# Stepwise substitutions in a minibinder against a non-specific lipid-transfer protein

The target is a non-specific lipid-transfer protein from Mesangiospermae.

Target sequence: MARSAALFAILFAFAWSAAPYAEGAITCGAVDSKIGPCVSYVMGKGPLPAGCCSGIRSLNSMAKSTPDRQQACNCLKSAAAKLPGLKVPLAAGLPGKCGVSLPYSISTSINCATVH

Starting binder sequence: SPNYVLSESKFDRVLDAFKRVLLRFLKKKGKDGDKEVDKMIKKAKSLRGNQPKAMKTFMKGMEKLFDKYKFTKDERDDLYIEMFDARVKVANQ

Computed backbone of the complex, before any changes:
Amino acid sequence: MARSAALFAILFAFAWSAAPYAEGAITCGAVDSKIGPCVSYVMGKGPLPAGCCSGIRSLNSMAKSTPDRQQACNCLKSAAAKLPGLKVPLAAGLPGKCGVSLPYSISTSINCATVH
Amino acid sequence: SPNYVLSESKFDRVLDAFKRVLLRFLKKKGKDGDKEVDKMIKKAKSLRGNQPKAMKTFMKGMEKLFDKYKFTKDERDDLYIEMFDARVKVANQ
């Protein structure tokens, strides 16, 4: 009984402190903002704007841990699902064009649990 | 995960921005789709307790709208770009 009550109190306290201050965690709002300038290009609707590569570099620097990179992967997967007609070769070529090494490709089919 | 979910009021504002984009594209095509778009938006707002489901339902409604009003692939792609931009703008408010 005492061990169960103490464990519950510890888990409850961790849930409160973790939830409001997962500020180091990548949000999909932030990811969408960073890649927003890339969207016209990856849809085949315009040139690669300077803001696209700076956004990708910013995203790469934000995603430093394995959980951050997995979260960024999930956010990019969600973003791709909002863009039917996305040109996969253009999206896949972005890291190379921007001089950035990402551990994953932008697609709706990637398994983000495998990203390290 | 909470990082995929907007507040309910912000989600509703995203849908209102989507309505404005859709109506602008329909007006450019010379089509009056106000009632249809209103119905799509109201349906998505009624599902706001499950935003992924609300968005999936809304995207299905968009496909039906595209077929009915004969949106070209180019027009569909432009609309998706504008909706993405609109979501980003609202999310940053």

Every structure and binding outcome here is a computer prediction, not a measurement.

## Step 1: Y4W and F84Q

With Y4W and F84Q, is binding tightened or loosened? Greatly loosened, the prediction says. In the starting binder, Tyr4 lies in a loop against target Cys28, Asn74 and Cys75, while Phe84, on helix 4, nestles among target Asp32, Ile35, Val39, Ala79, Lys82 and Leu83. The variant cannot be placed reliably on the target. Polar glutamine probably suits that largely hydrophobic patch poorly, though the bulkier tryptophan may share the blame. The starting design remains the running best.

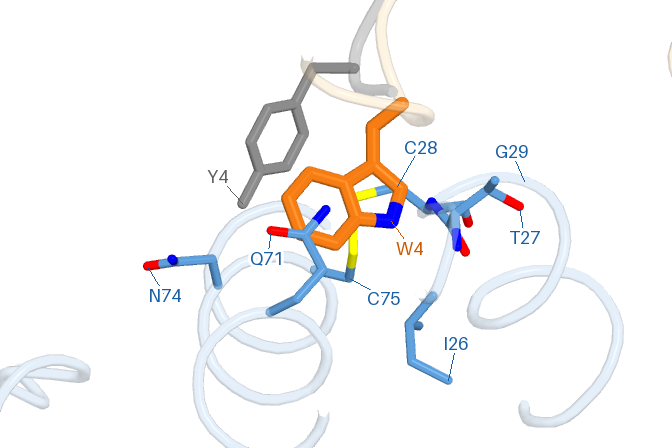
Y4W laid onto the earlier pose, with the old side chain gray, the new one orange, and target residues including Cys28, Asn74 and Cys75 blue. Dashes in these pictures mark polar contacts in a single prediction; the text goes by what most predictions agree on, which may be fewer bonds.

## Step 2: D77E and R87K

Consider D77E with R87K, both on helix 4. Do they raise, lower or preserve predicted binding? They lower it, and neither is kept. Binder Glu77 retains the aspartate's contact with target Met43 and adds a salt bridge to target Lys87. The binder's own Lys87 pairs with target Asp32, but loses the arginine's packing against target Lys82 while staying near its positive charge. That packing may matter more than the new salt bridges.

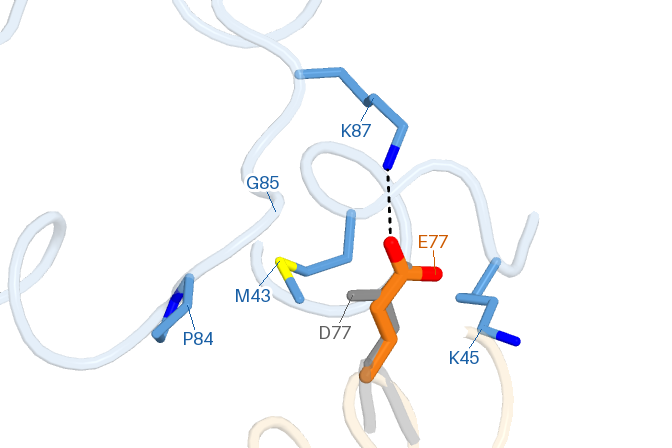
D77E beside target Met43, Lys45 and Lys87.

## Step 3: M55E

What is your verdict on M55E: a help, a hindrance or neither? A help, as modelled. Binder position 55 sits on helix 3, where neither methionine nor glutamate makes lasting contact with the target in this comparison. A hydrophobic side chain becomes a negatively charged one, but the contacts do not explain the gain. M55E is carried forward in the new running best.

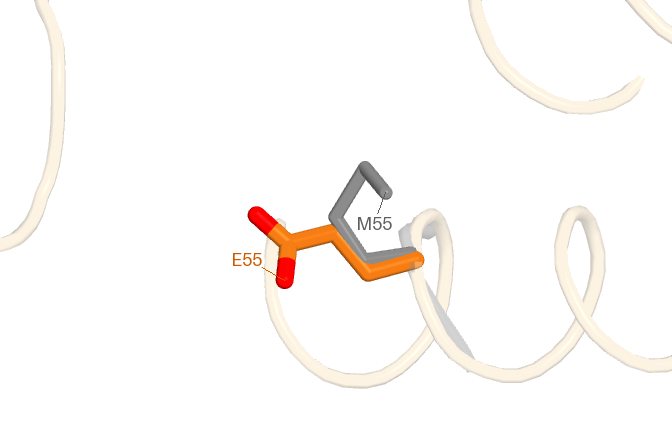
M55E, with no target residue near enough to show.

## Step 4: M59Q

Does M59Q tighten or loosen predicted binding? Seemingly neither. Binder Met59, on helix 3, rests against target Pro84, and the more polar glutamine gives up that contact. Elsewhere, binder Asn3 gains packing against target Gln71, and binder Tyr4 against target Ser78. Either these compensate or the methionine contributes little. The running best keeps Met59.

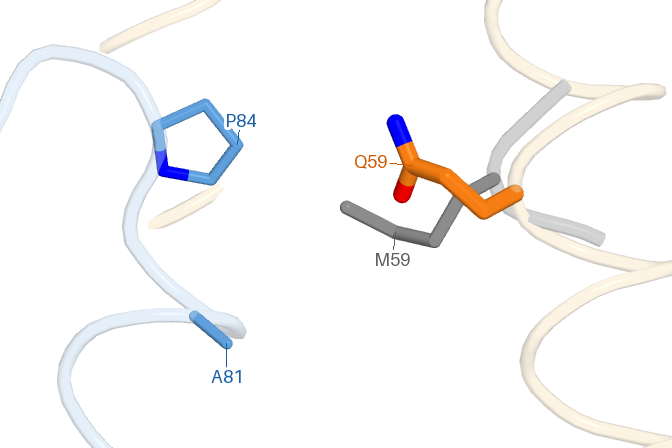
M59Q near target Ala81 and Pro84.

## Step 5: Y80M

Take Y80M. Does it raise, lower or preserve binding? It lowers it, by prediction. Binder Tyr80, on helix 4, leans on target Pro84, and methionine touches the same residue. The difference may lie in the quality of the fit: a flat aromatic ring stacks well on proline, which a flexible chain imitates poorly. Tyr80 stays.

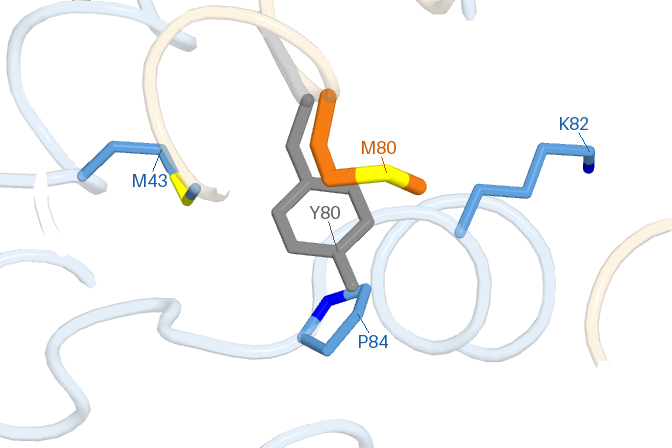
Y80M with target Met43, Lys82 and Pro84.

## Step 6: D38E

Would you call D38E a help, a hindrance or neither? Neither, really, in the prediction. The substitution lengthens an acidic side chain on the binder's helix 2 and preserves its charge. Neither version engages the target steadily, which fits the lack of effect. The running best is unchanged.

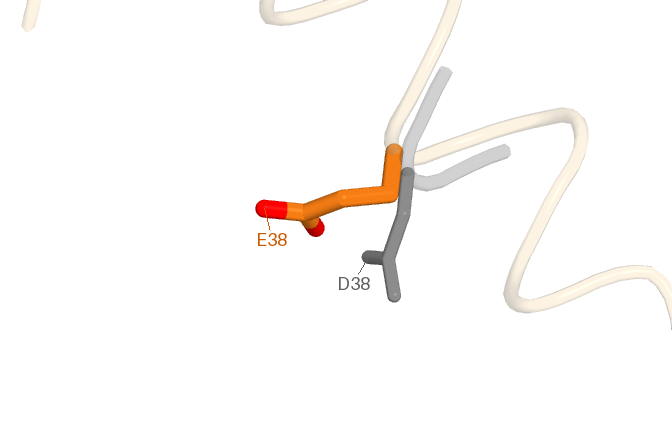
D38E, with no target residue close enough to appear.

## Step 7: S1A and F84Y

With S1A and F84Y, is binding tightened or loosened? Loosened, by the look of the model. Binder position 1, in a loop, has no steady target partner either way. Binder Tyr84 keeps most of the phenylalanine's packing and hydrogen-bonds to target Asp32, but loses target Ile35. The hydroxyl may shift the ring from its best hydrophobic fit, although an effect of S1A cannot be excluded. Both are dropped.

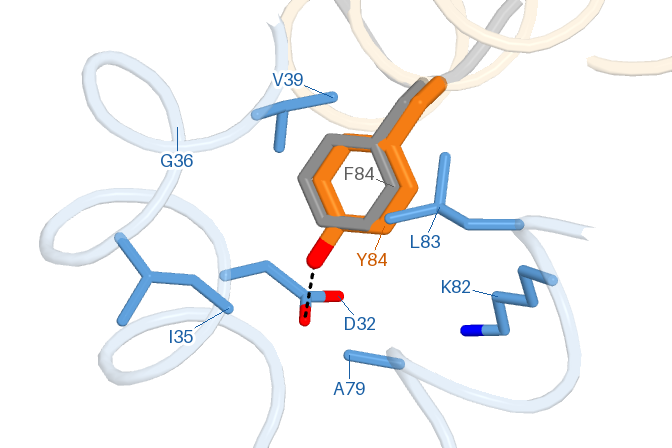
F84Y among target Asp32, Ile35, Val39, Ala79 and Leu83.

## Step 8: D78E and F84K

Consider D78E together with F84K. Is predicted binding raised, lowered or preserved? Lowered sharply. Beforehand, binder Asp78 on helix 4 forms a salt bridge with target Lys45, and binder Phe84 occupies the hydrophobic patch. Afterwards, no trustworthy bound arrangement emerges. Glutamate preserves the charge at 78, so the likelier culprit is lysine, whose charge would be costly to bury. Neither is kept.

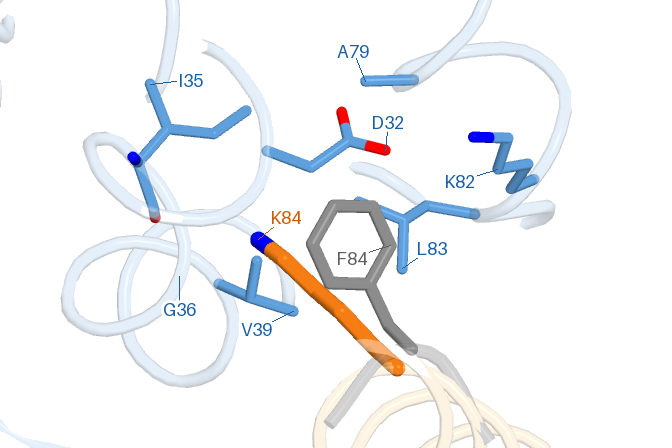
F84K superimposed on the earlier pose, with target Ile35, Val39, Lys82 and Leu83.

## Step 9: D77E

And your verdict on D77E alone: help, hindrance or neither? Neither, as computed. Binder Glu77 still touches target Met43, and its longer reach adds packing against target Lys45 and a salt bridge to target Lys87. Extra contacts evidently need not make a better design, and Asp77 stays. This also points to R87K as the cause of the loss in step 2, although that binder lacks M55E.

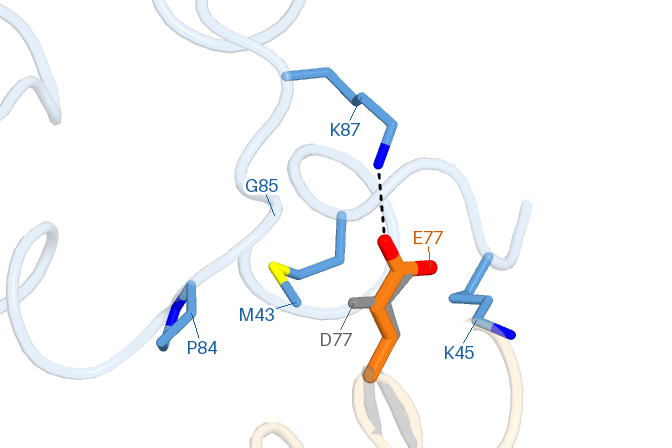
D77E with target Met43, Lys45, Pro84 and Lys87.

## Step 10: I81L

Does I81L tighten or loosen binding? It is predicted to loosen it. Binder Ile81, on helix 4, fits against target Val39, Met43 and Lys45. Leucine keeps Val39 and Lys45 but trades Met43 for the small, polar target Ser40. Since isoleucine and leucine are equal in size and differ in branching, this site appears sensitive to shape as well as hydrophobicity. The running best retains Ile81.

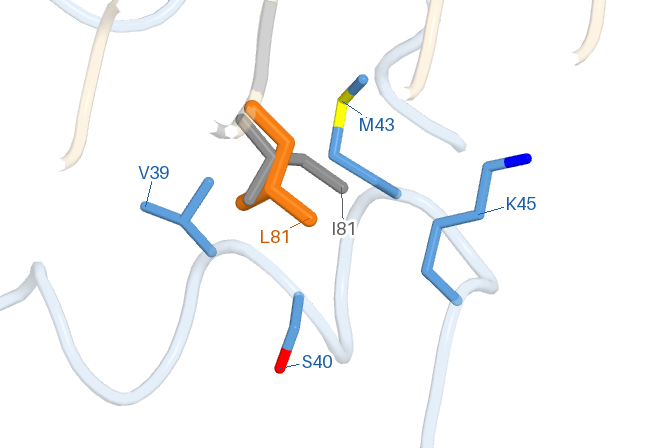
I81L against target Val39, Ser40, Met43 and Lys45.

## Step 11: Y80I and I81E

Now take Y80I with I81E. Do they raise, lower or preserve modelled binding? They lower it greatly. The variant's placement is too uncertain for contacts to be read. One substitution removes the aromatic ring beside target Pro84, and the other puts a charge where isoleucine meets target Val39 and Met43. Both binder positions are sensitive on their own, so both may contribute. The pair is discarded.

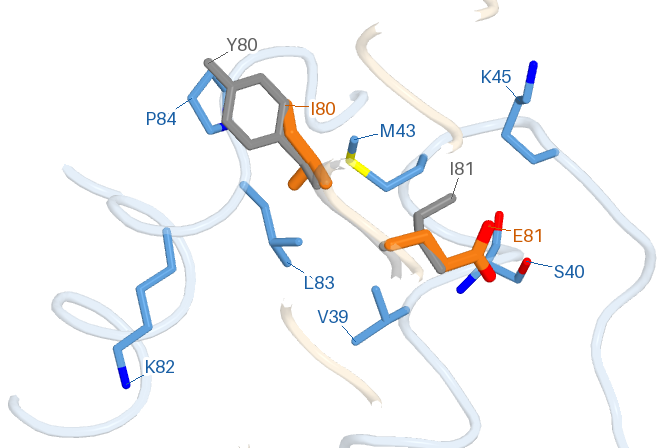
Y80I and I81E overlaid on the earlier pose, near target Val39, Met43, Lys45 and Pro84.

## Step 12: D78V

Is D78V a help, a hindrance or neither? Neither, the prediction suggests. Valine removes the salt bridge from binder position 78 to target Lys45 and finds no steady partner. However, binder Asp77 now packs and pairs with that lysine, and binder Met59 gains contact with target Lys82. A neighbouring acid seems able to cover the loss. The running best keeps Asp78.

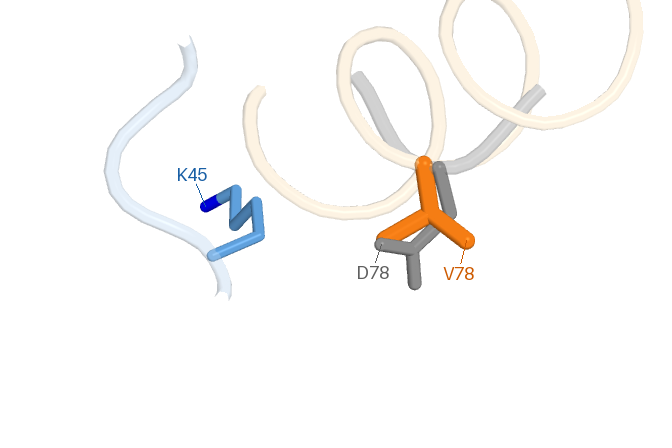
D78V beside target Lys45.

## Step 13: D85Q and A91I

With D85Q and A91I, is binding tightened or loosened? Tightened, according to the model. Both lie on the binder's helix 4. Asp85 only grazes target Gly36, whereas Gln85 hydrogen-bonds to its backbone, plausibly because glutamine is longer and can act as a donor. Ala91 has no steady contact, whereas the larger Ile91 settles against target Gly29. Glycines leave the target's helix backbone exposed, which may reward this extra reach. Neither substitution can be credited alone, and both join M55E in the running best.

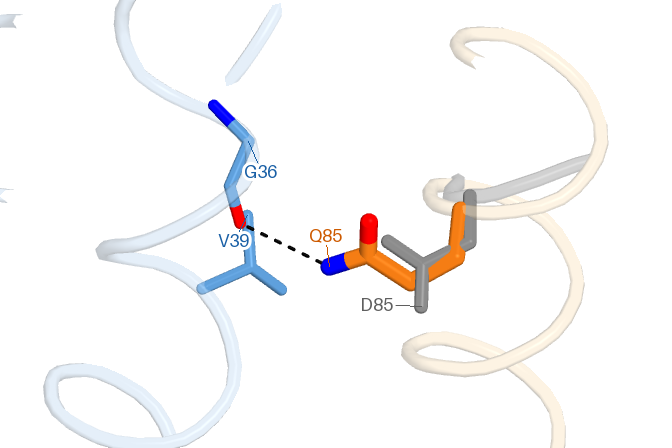
D85Q next to target Gly36 and Val39.

## Step 14: K19A

Consider K19A. Does it raise, lower or preserve predicted binding? It preserves it. Binder position 19, on helix 1, makes no persistent target contact as either a charged lysine or a small alanine. Binder Met59 slips away from target Pro84 without evident cost, again suggesting a dispensable contact. K19A is not carried forward.

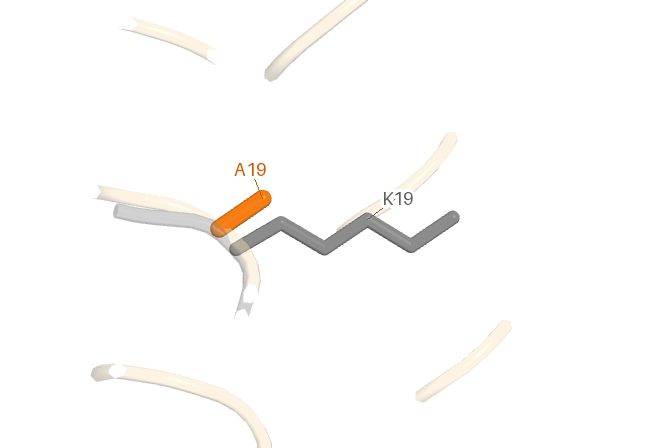
K19A, with no target residue within drawing range.

## Step 15: F84H and I91S

How would you judge F84H with I91S: help, hindrance or neither? A hindrance, as predicted. Binder His84 hydrogen-bonds to the backbone of target Asp32 and still touches Asp32, Ile35 and Val39, but loses target Ala79, Lys82 and Leu83. Binder Ser91 merely brushes target Gly29, where isoleucine packs. A salt bridge appears between binder Glu55 and target Lys82, yet does not rescue the design. Both smaller, more polar side chains sacrifice packing, so either could be responsible, and neither is kept.

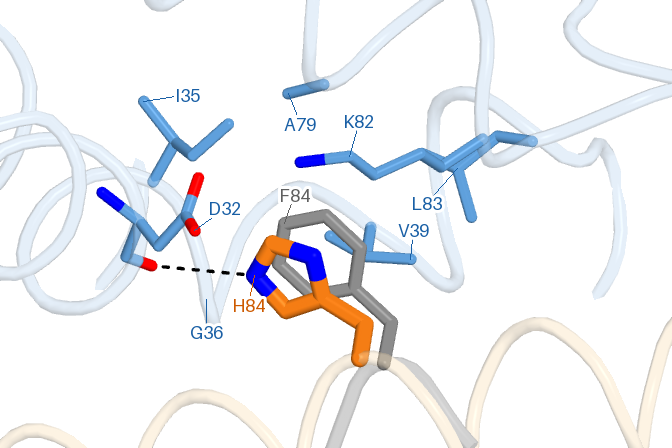
F84H among target Asp32, Ile35, Val39, Ala79, Lys82 and Leu83.

## Step 16: F18H

Does F18H tighten or loosen computed binding? Apparently neither. On the binder's helix 1, neither Phe18 nor His18 holds a contact with the target. The salt bridge from binder Glu55 to target Lys82 appears again, with no clear benefit. Exchanging phenylalanine for histidine seems tolerable here, away from the interface, and the running best stands.

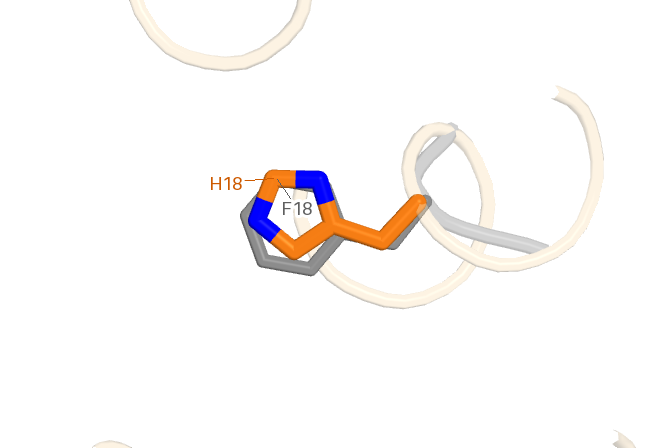
F18H, with no target residue close enough to be shown.

## Step 17: Y4G and R13K

Take Y4G with R13K. Is binding raised, lowered or preserved? Preserved, in the model. In the running best, the binder's loop residue Tyr4 only skims target Gln71, and its glycine replacement only skims target Cys28. Binder position 13, on helix 1, stays positive and without a steady target partner. The tyrosine ring thus seems unnecessary by this stage, but neither substitution is adopted.

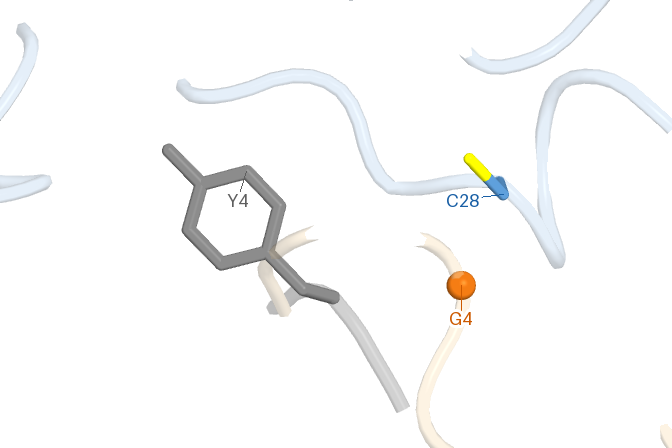
Y4G near target Cys28, with the old binder laid onto the new pose.

## Step 18: M59Q and V88I

What is your verdict on M59Q with V88I: a help, a hindrance or neither? Neither, really, for predicted binding. Binder Gln59 gives up the methionine's contacts with target Lys82 and Pro84. On helix 4, binder Ile88 lies against target Asp32 and Ser33 just as valine does, while binder Phe84 loses touch with target Ile35. Since M59Q alone is also neutral, the extra carbon at 88 appears tolerated. Losing Ile35 is therefore unlikely to be the whole explanation for step 7. The running best is unchanged.

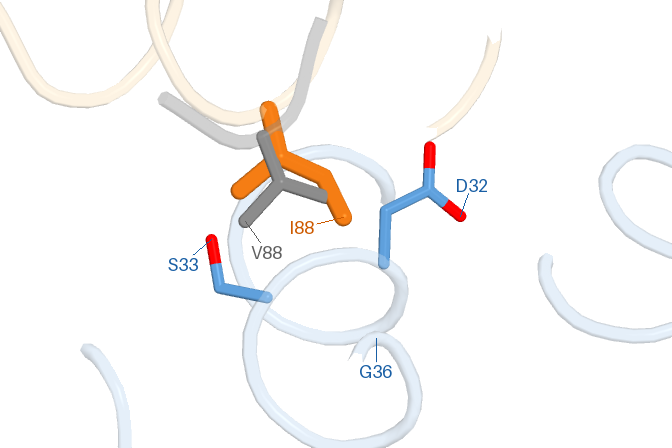
V88I beside target Asp32, Ser33 and Gly36.

## The design carried forward

The overall best comes from step 13 and carries M55E, D85Q and A91I. It is predicted to bind better than the starting design, with a confidently modelled interface.

Final binder sequence: SPNYVLSESKFDRVLDAFKRVLLRFLKKKGKDGDKEVDKMIKKAKSLRGNQPKAEKTFMKGMEKLFDKYKFTKDERDDLYIEMFQARVKVINQ

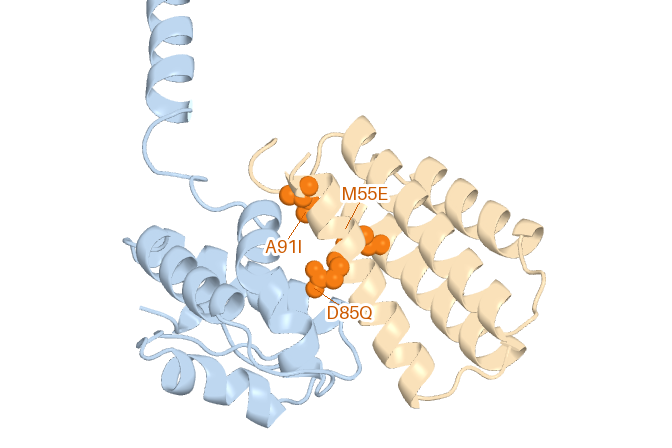
The whole final complex, with the target pale blue, the binder pale orange and the side chains changed by M55E, D85Q and A91I as orange spheres.

## What does this target want from a binder?

The predictions favor close packing along the binder's helix 4. They favor phenylalanine at 84, against target Ile35, Val39, Ala79 and Leu83. Every more polar replacement fares worse, though each comes with a second substitution. Single substitutions support isoleucine at 81, against target Val39 and Met43, and tyrosine at 80, against target Pro84. Less directly, the results favor arginine over lysine at binder position 87.

Further along that helix, the predictions favor a pair: hydrogen-bonding glutamine at 85 and hydrophobic isoleucine at 91, reaching target Gly36 and Gly29 respectively. On helix 3 they favor glutamate at 55, for reasons the contacts leave unclear. Binder positions 59, 77, 78 and 88 touch the target but tolerate some change.

They disfavor reshaping the side chains at binder positions 80, 81 and 84, and the largest losses come in designs with a charge at 81 or 84, or with glutamine in place of the ring at 84. Above all, they favor preserving this packing over trading it for an extra hydrogen bond or salt bridge.